The target is major sperm protein from Trichuris.

Target sequence: MANHLTLPPNIDTTPADEIWLNGPCLITQSTSLQLINQGSKRLMWRIYADARNRYLVRPKKGVLKAKEKFNLFVLCYPFPFRPDSPNTDTLTIEWTEATENHDHFDEDWFTKSRVARRKNINVSFNP

Starting binder, a nanobody numbered sequentially along its chain: EVQLVESGGGLVQAGGSLRLSCVASGIITDDDLLAWYRQPPGNERDWVATIYQKFTNYADSVKGRFTVSRDNAKNTLYLQMNSLEPEDTATYYCWDADRQIWGQGTLVTVSS

Here is the predicted structure of the unmutated complex.
């Protein structure tokens, strides 16, 4: 594989821009986030939350094969919900192009990639 | 080497029920995230259900008809499938998130 990388193909998500949970956040809640690789190249990805103690996302990393759809589990723990403070929590997906031999996340490959993309997904709460 | 082995598939008429099992060769606990996927003939693998601790999530197409559960003492994940429809015909796979391994699958055929 050539080591010259153009911008990696996109990862689409369902939902596209934000996930919805119920407010107030008095109980632990779960939902699903789907990753979609519409392209022909494997994508090595990882995901994290900016409010790390509030969310569990699993798996946190992997390889998304050509045309593959894959569902992540998202858990939100209870937290002090303040109606006068807007929620700014996000989940961030980062990814780069992988080789056809990558079946699993490779930390060295990901770290040395020159070009990665990212997508932020807002966490929104129904009143 | 941990392995997942599905069983319980077969031929069933529409409206019928089946219970699938997935036995792990290693120990599973409530902290393991386990899931069912299915691959209809000639199509990509689709998510069906996920279980983590007491939390479950289902694909819209199976909500109310399928129930995922597990028995940690037996290292087994279950999928109870009720009110089966011909579009449920697929090879069903179990998946372990932490080990990132798939079972070999069990075929379910729903006839009209």
């Amino acid at each position: 594989m050539a080591n010259h990388l153009t911008l990696p193909p996109n990862i689409d998500t369902t939902p596209a821009d934000e996930i919805w949970l119920n407010g107030p956040c008095l109980i632990t809640q779960s939902t699903s986030l789907q990753l979609i690789n519409q392209g022909s190249k494997r994508l090595m990805w990882r995901i994290y939350a900016d409010a790390r103690n509030r969310y569990l996302v699993r798996p946190k990393k992997g390889v998304l094969k050509a045309k593959e759809k894959f569902n992540l589990f998202v858990l939100c723990y209870p937290f002090p919900f303040r109606p006068d403070s807007p929620n700014t929590d996000t989940l961030t997906i980062e990814w780069t192009e992988a080789t056809e031999n990558h079946d699993h996340f490779d930390e060295d490959w990901f770290t040395k990639s020159r070009v990665a993309r990212r997508k932020n997904i807002n966490v929104s709460f129904n009143p | 080497e941990v392995q997942l082995v599905e069983s319980g598939g077969g031929l069933v008429q529409a409206g019928g029920s089946l219970r699938l099992s997935c036995v792990a060769s290693g120990i599973i606990t409530d902290d393991d995230l386990l899931a069912w996927y299915r691959q209809p003939p000639g199509n990509e693998r689709d998510w069906v259900a996920t279980i983590y601790q007491k939390f479950t999530n289902y694909a819209d197409s199976v909500k109310g008809r399928f129930t995922v559960s597990r028995d940690n003492a037996k290292n087994t994940l279950y999928l109870q499938m009720n009110s089966l429809e011909p579009e449920d015909t697929a090879t069903y796979y179990c998946w372990d998130a932490d080990r990132q391994i798939w079972g070999q699958g069990t075929l379910v055929t729903v006839s009209s």

All the binding outcomes here are predicted from computed structures of the binder with its target, and neither structures nor outcomes are measured.

## Variant 1: position 56

Problem: What does Thr56→Ile do in the binder's CDR2 loop?

Solution: The variant comes out ahead of the starting design in the prediction. Thr56 only grazes the target's Ser30, and Ile56 makes no lasting contact with the target, so the contacts do not explain the gain. This variant becomes the incumbent, the best design so far, on which further substitutions are made and against which they are judged.

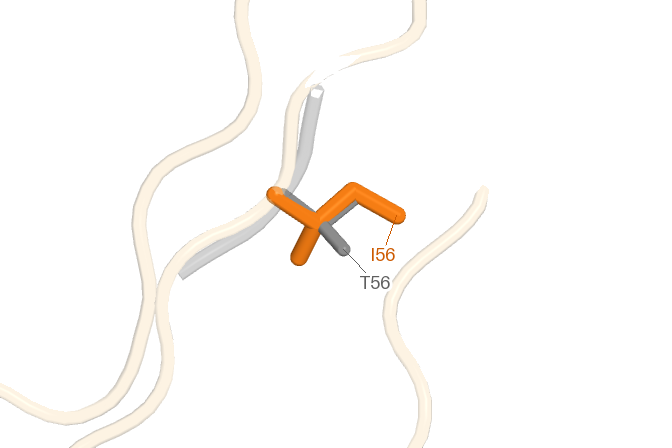
Thr56→Ile, with the old side chain gray and the new one orange; target residues, blue in these close-ups, are too distant to appear here. Throughout, dashed lines are the polar contacts of just the one model drawn; the description keeps to bonds found in a majority of the models.

## Variant 2: positions 52 and 57

Problem: How does the binder fare with Tyr52→Phe/Asn57→Ala, both in CDR2?

Solution: It falls far behind in the prediction, and the incumbent stays. Tyr52 lies against the target's Leu56, Arg58 and Phe73, while Asn57 hydrogen-bonds to the target's Ser30 and touches Thr31. The substitutions remove a hydroxyl and an amide, and the variant cannot be placed reliably on the target. Either loss could be responsible.

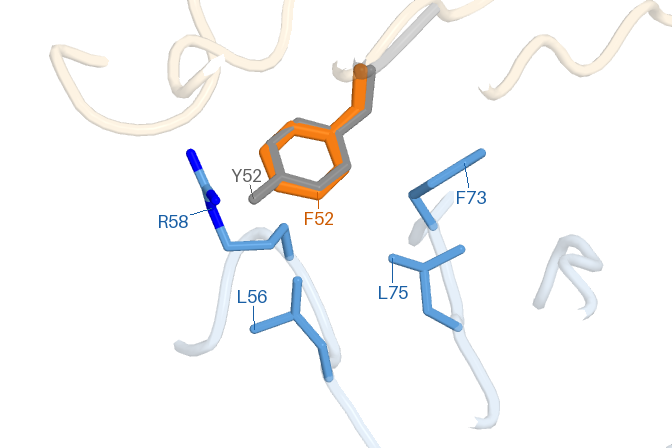
Tyr52→Phe beside the target's Leu56, Arg58, Phe73 and Leu75.

## Variant 3: positions 50 and 52

Problem: What follows from Thr50→Gly/Tyr52→Phe in CDR2?

Solution: The modelled interface deteriorates, so neither substitution is kept. Phe52 retains the tyrosine's contacts and also reaches the target's Leu75, and the binder's Asp46 gains a salt bridge to the target's Lys69. However, Thr50 rests against the target's Phe73, which Gly50 scarcely reaches. That lost packing may be the cost, though the missing tyrosine hydroxyl could also matter.

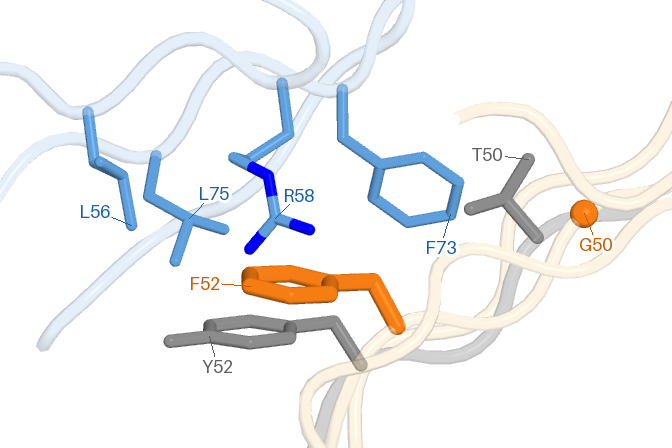
Thr50→Gly/Tyr52→Phe with the target's Leu56, Arg58, Phe73 and Leu75.

## Variant 4: position 56

Problem: What is the effect of shortening a CDR2 side chain with Ile56→Ala?

Solution: Alanine comes out behind in the prediction, and isoleucine stays. Ala56 brushes the target's Ser30, whereas Ile56 has no stable partner there. Since isoleucine outperforms both threonine and alanine, its branched, nonpolar bulk may help shape the loop, but the contacts offer no explanation.

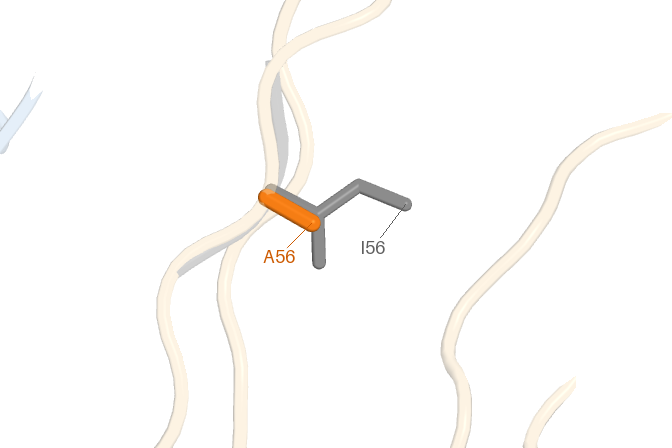
Ile56→Ala, with no target residue near enough to be drawn.

## Variant 5: positions 55 and 56

Problem: How do the neighbouring CDR2 substitutions Phe55→Tyr/Ile56→Met compare with the incumbent?

Solution: The modelled interface deteriorates sharply, and both are dropped. Phe55 sits against the target's Thr28, Ser30, Phe73 and Leu75. Tyr55 keeps only Thr28 and Leu75, while Met56 makes glancing contact with Ser30. The added hydroxyl may shift the ring away from Phe73, although giving up Ile56 could contribute too.

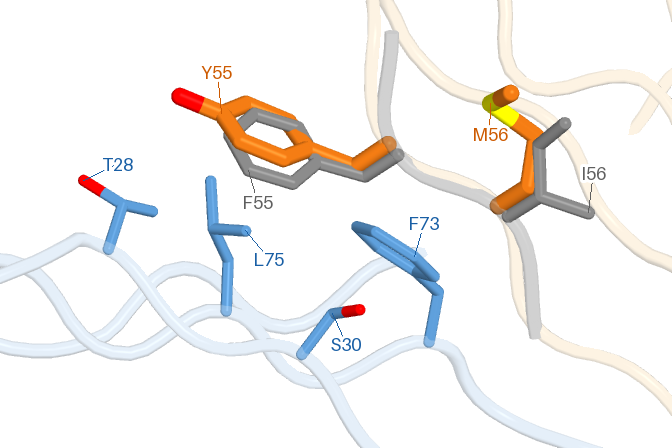
Phe55→Tyr/Ile56→Met near the target's Thr28, Ser30, Phe73 and Leu75.

## Variant 6: position 57

Problem: What happens when Asn57→Lys puts a long, positive side chain into CDR2?

Solution: The prediction puts this variant far behind, so Asn57 remains. Lys57 touches the target's Ser30, Thr31 and Phe73 but loses asparagine's hydrogen bond to Ser30. The binder's framework Trp47 also parts from the target's Ser32. This run of small hydroxyl-bearing residues seems to suit a short, neutral amide better than a flexible, charged chain.

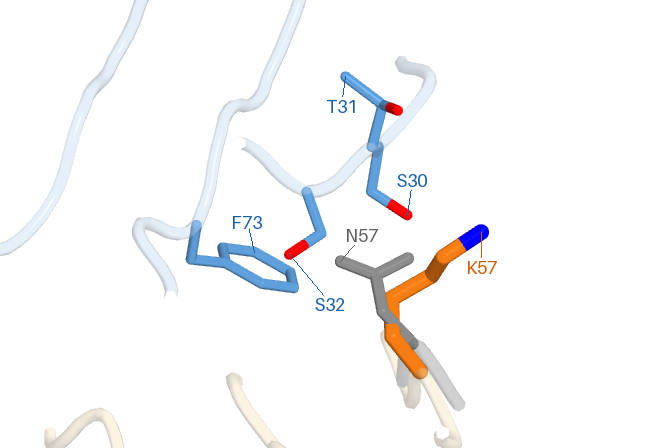
Asn57→Lys beside the target's Ser30, Thr31, Ser32 and Phe73.

## Variant 7: position 95

Problem: How does the smaller ring of Trp95→His perform in CDR3?

Solution: It comes out about level in the prediction, and the incumbent is retained. Trp95 contacts the target's Pro59 and Phe70, while His95 contacts only Phe70. This suggests that neither the full bulk of tryptophan nor its reach to Pro59 is essential.

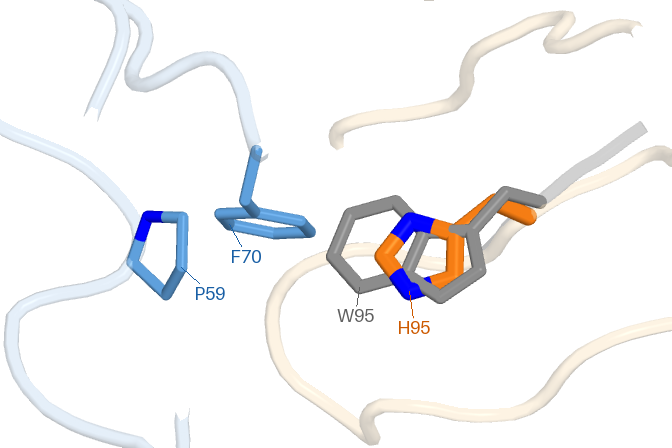
Trp95→His with the target's Pro59 and Phe70.

## Variant 8: positions 33 and 52

Problem: What comes of Leu33→Phe/Tyr52→Arg, in CDR1 and CDR2 respectively?

Solution: The variant lands far behind in the prediction and is discarded. Leu33 and Tyr52 both lean on the target's Arg58 and Phe73, and with them replaced no dependable arrangement of the complex emerges. Phenylalanine may crowd this shared patch, and arginine may be repelled by Arg58, but the effects cannot be separated.

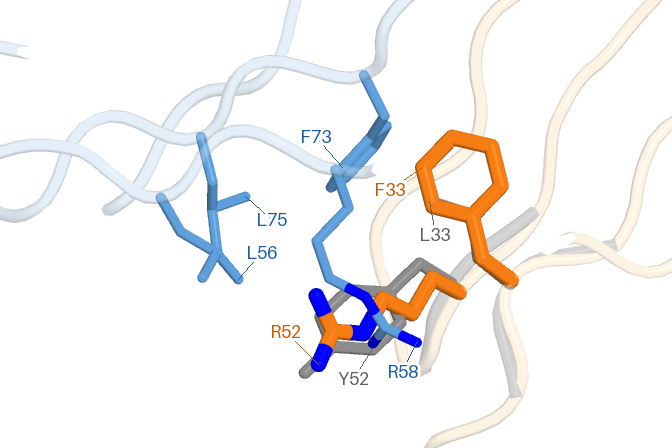
Leu33→Phe/Tyr52→Arg, laid onto the earlier design's pose, with the target's Leu56, Arg58, Phe73 and Leu75.

## Variant 9: positions 31 and 50

Problem: How does the complex respond to Asp31→Trp/Thr50→Leu, which enlarges side chains in CDR1 and CDR2?

Solution: The modelled interface deteriorates greatly, leaving the incumbent in place. Asp31 makes a backbone hydrogen bond with the target's Arg58, and Thr50 meets the target's Phe73. The variant's position on the target is too uncertain to assign contacts. Extra bulk at either site, or the loss of negative charge near Arg58, could be the cause.

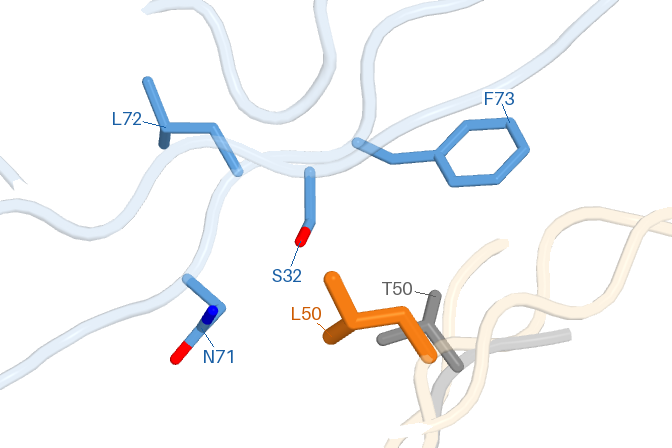
Thr50→Leu near the target's Ser32, Asn71, Leu72 and Phe73.

## Variant 10: positions 31 and 33

Problem: What does Asp31→Trp/Leu33→Met do within CDR1?

Solution: This pair comes out behind in the prediction and is not adopted. Met33 preserves leucine's contacts with the target's Arg58 and Phe73, but Trp31 loses the backbone hydrogen bond to Arg58 and finds no lasting replacement. That points toward position 31, without proving it. The milder setback also suggests that Leu50 adds to the damage in variant 9.

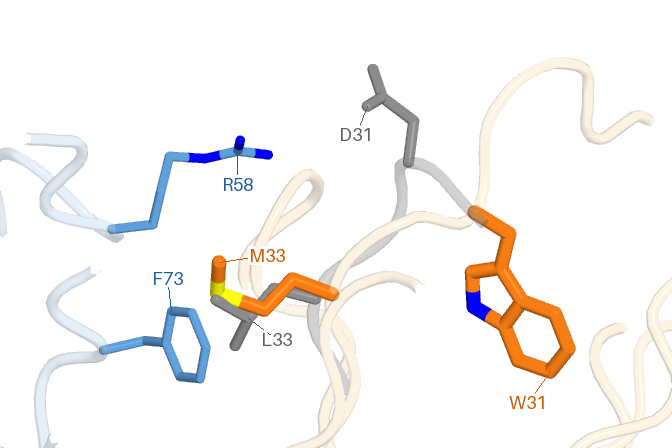
Asp31→Trp/Leu33→Met beside the target's Arg58 and Phe73.

## Variant 11: positions 55 and 57

Problem: Where does Phe55→Asp/Asn57→Gln in CDR2 leave the binder?

Solution: Far behind in the prediction, so the incumbent carries on. No trustworthy placement on the target is found. Aspartate puts a charge where Phe55 covers the target's nonpolar Phe73 and Leu75. Glutamine keeps the amide of Asn57, but its extra length may spoil the hydrogen bond to the target's Ser30. Either could account for the result.

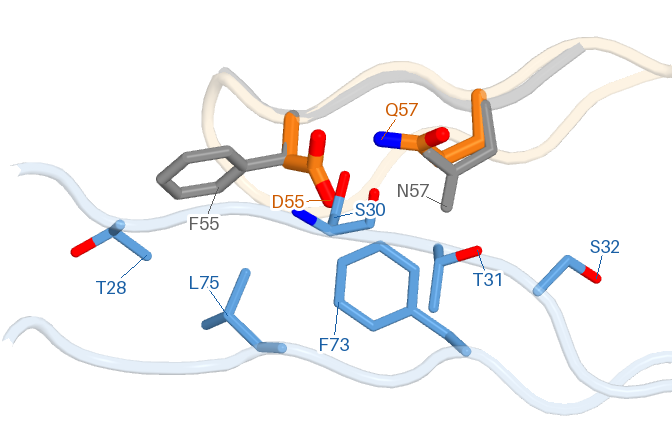
Phe55→Asp/Asn57→Gln, laid onto the earlier design's pose, with the target's Thr28, Ser30, Thr31, Ser32, Phe73 and Leu75.

## Variant 12: positions 95 and 100

Problem: What is the result of Trp95→Ile/Gln100→Glu in CDR3?

Solution: The modelled interface improves, and this variant becomes the incumbent. Ile95 gives up the target's Pro59 but holds Phe70, which the binder's framework Trp102 now touches as well. Gln100 hydrogen-bonds to the target's His104, whereas Glu100 only skims that residue and Lys61, Gly62, Val63 and Asp103. Better nonpolar cover of Phe70 is a plausible reason for the gain, though neither substitution is tested alone.

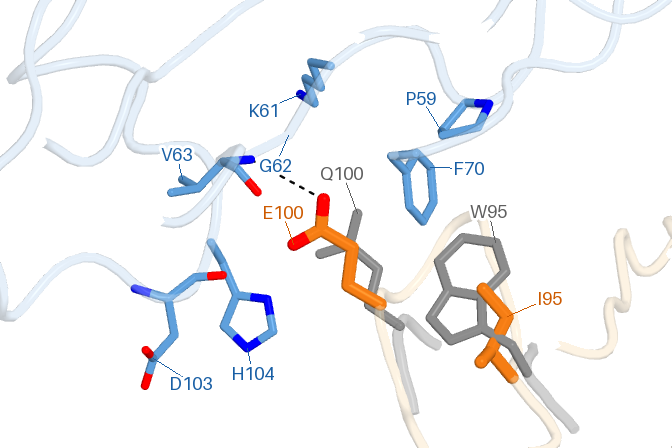
Trp95→Ile/Gln100→Glu among target residues including Pro59, Lys61, Val63, Phe70 and His104.

## Variant 13: position 57

Problem: How does an aromatic ring, introduced by Asn57→Tyr, fare in CDR2?

Solution: The variant trails by a wide margin in the prediction, and Asn57 is kept. The asparagine hydrogen-bonds to the target's Ser30 and lies against Thr31, while with tyrosine the binder has no well-defined position. As with lysine, a single substitution is enough, suggesting that this site depends on asparagine's size and hydrogen-bond geometry.

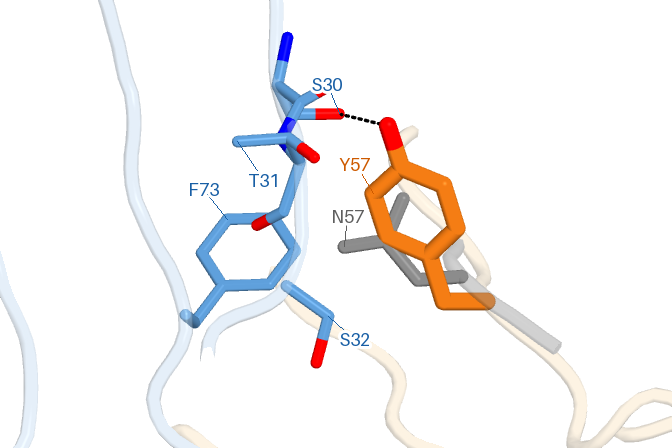
Asn57→Tyr next to the target's Ser30, Thr31, Ser32 and Phe73.

## Variant 14: positions 33 and 52

Problem: What does Leu33→Glu/Tyr52→Trp do across CDR1 and CDR2?

Solution: The modelled interface deteriorates severely, and the pair is set aside. In the incumbent, both residues contact the target's Arg58 and Phe73, and Tyr52 also touches Leu56 and now hydrogen-bonds to Arg58. The variant yields no convincing complex. Tryptophan lacks the hydroxyl and needs more room, while glutamate brings charge near Phe73, so either may be at fault.

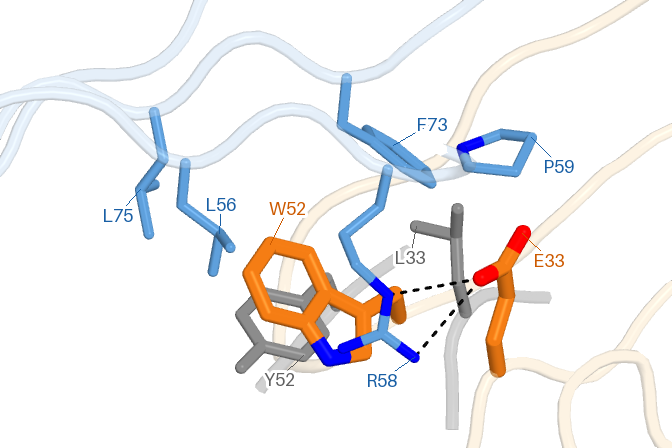
Leu33→Glu/Tyr52→Trp with the target's Leu56, Arg58, Pro59, Phe73 and Leu75.

## Variant 15: position 33

Problem: What is the effect of Leu33→Asp alone in CDR1?

Solution: It comes out far behind in the prediction, and the incumbent stands. Leucine's contacts with the target's Arg58 and Phe73 give way to an unresolved binding arrangement. An acid might seem a natural partner for arginine, but this position probably meets the nonpolar stem of Arg58, where burying a charge would be costly.

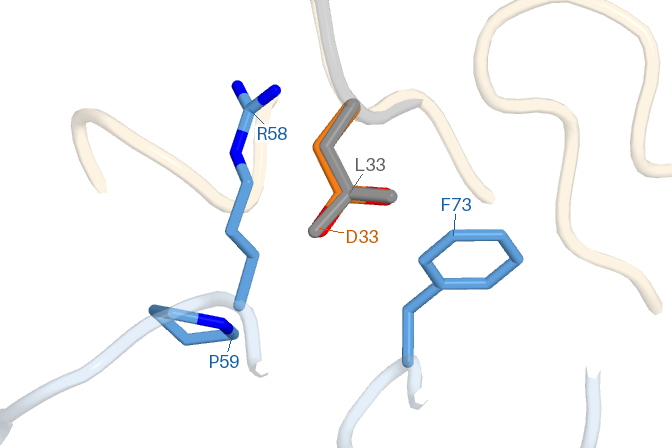
Leu33→Asp, laid onto the earlier design's pose, beside the target's Arg58, Pro59 and Phe73.

## Variant 16: positions 33 and 100

Problem: How does Leu33→Pro/Glu100→Arg, in CDR1 and CDR3, compare with the incumbent?

Solution: It comes out ahead in the prediction and takes over as incumbent. Where Glu100 makes only faint contacts, Arg100 forms a salt bridge with the target's Glu68, hydrogen-bonds to the backbone of Val63 and lies against Phe70. Pro33 keeps the target's Arg58 but lets go of Phe73.

Elsewhere, the binder's Asp31 gains a salt bridge to Arg58, its Tyr52 reaches Leu75 and its Asn57 reaches Phe73, while its Phe55 loses Ser30. The new charge pairing at position 100 may help, as may a CDR1 stiffened by proline, but the credit cannot be divided.

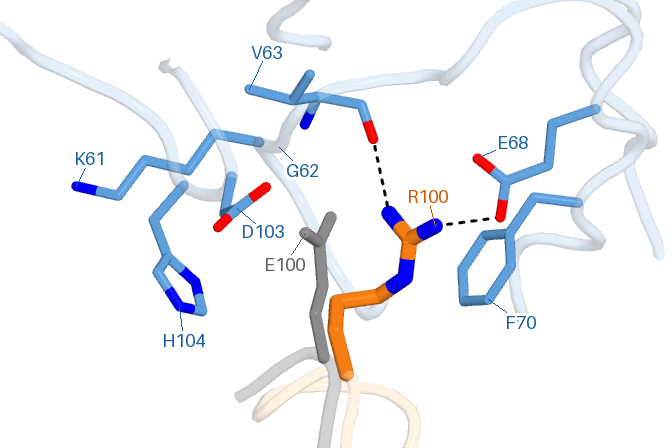
Glu100→Arg among target residues including Val63, Glu68, Phe70 and His104.

## Variant 17: position 100

Problem: What happens when Arg100→Lys exchanges one positive side chain for another in CDR3?

Solution: The modelled interface is essentially unchanged, and Arg100 stays. Lys100 reproduces the salt bridge to the target's Glu68, the hydrogen bond to the Val63 backbone and the contact with Phe70. A long chain with a positive tip appears sufficient for this role.

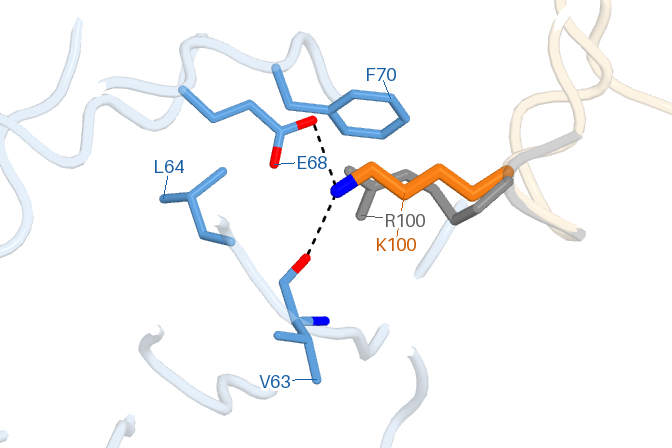
Arg100→Lys with the target's Val63, Leu64, Glu68 and Phe70.

## The resulting design

The best design overall is variant 16, which differs from the start by Leu33→Pro/Thr56→Ile/Trp95→Ile/Gln100→Arg. It comes out far ahead of the starting design in the prediction, and its interface is modelled with confidence.

Its sequence is: EVQLVESGGGLVQAGGSLRLSCVASGIITDDDPLAWYRQPPGNERDWVATIYQKFINYADSVKGRFTVSRDNAKNTLYLQMNSLEPEDTATYYCIDADRRIWGQGTLVTVSS

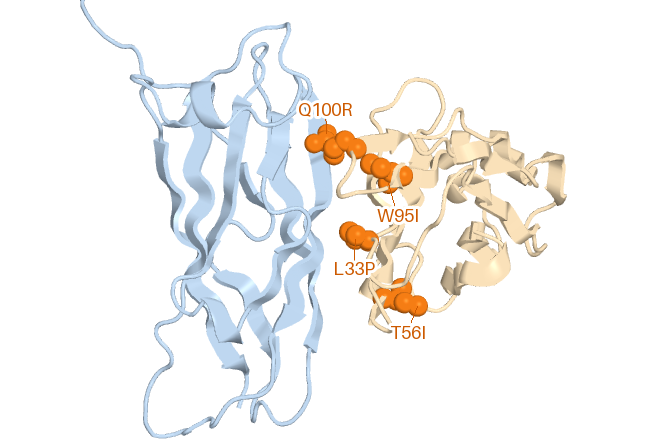
The whole complex, with the target pale blue, the binder pale orange and the side chains that differ from the start as orange spheres.

## What this target wants from a binder

The predictions favor nonpolar cover for the target's Leu56, Phe73 and Leu75, supplied between them by the binder's Tyr52 and Phe55, with Thr50 beside Phe73. At the target's Ser30 and Thr31, they favor the short amide of Asn57. Isoleucine is preferred at binder position 56, for reasons the contacts do not reveal.

The target's Arg58 takes salt bridges from the binder's Asp31 and Asp98, a hydrogen bond from Tyr52 and nonpolar contact from Pro33. Around the target's Phe70, the favored arrangement is Ile95 with Trp102, plus arginine or lysine at position 100 reaching the target's Glu68. The binder's framework also contributes, though these positions are untested: Tyr37 and Trp47 meet the target's Asn71, and Glu44 pairs with Lys69.

The clearest substitutions to avoid, each predicted to be very costly alone, are lysine or tyrosine at binder position 57 and aspartate at 33. Every variant that replaces Asp31, Thr50, Tyr52 or Phe55 also falls behind, but always with a second substitution present, so the predictions favor keeping those residues with less certainty.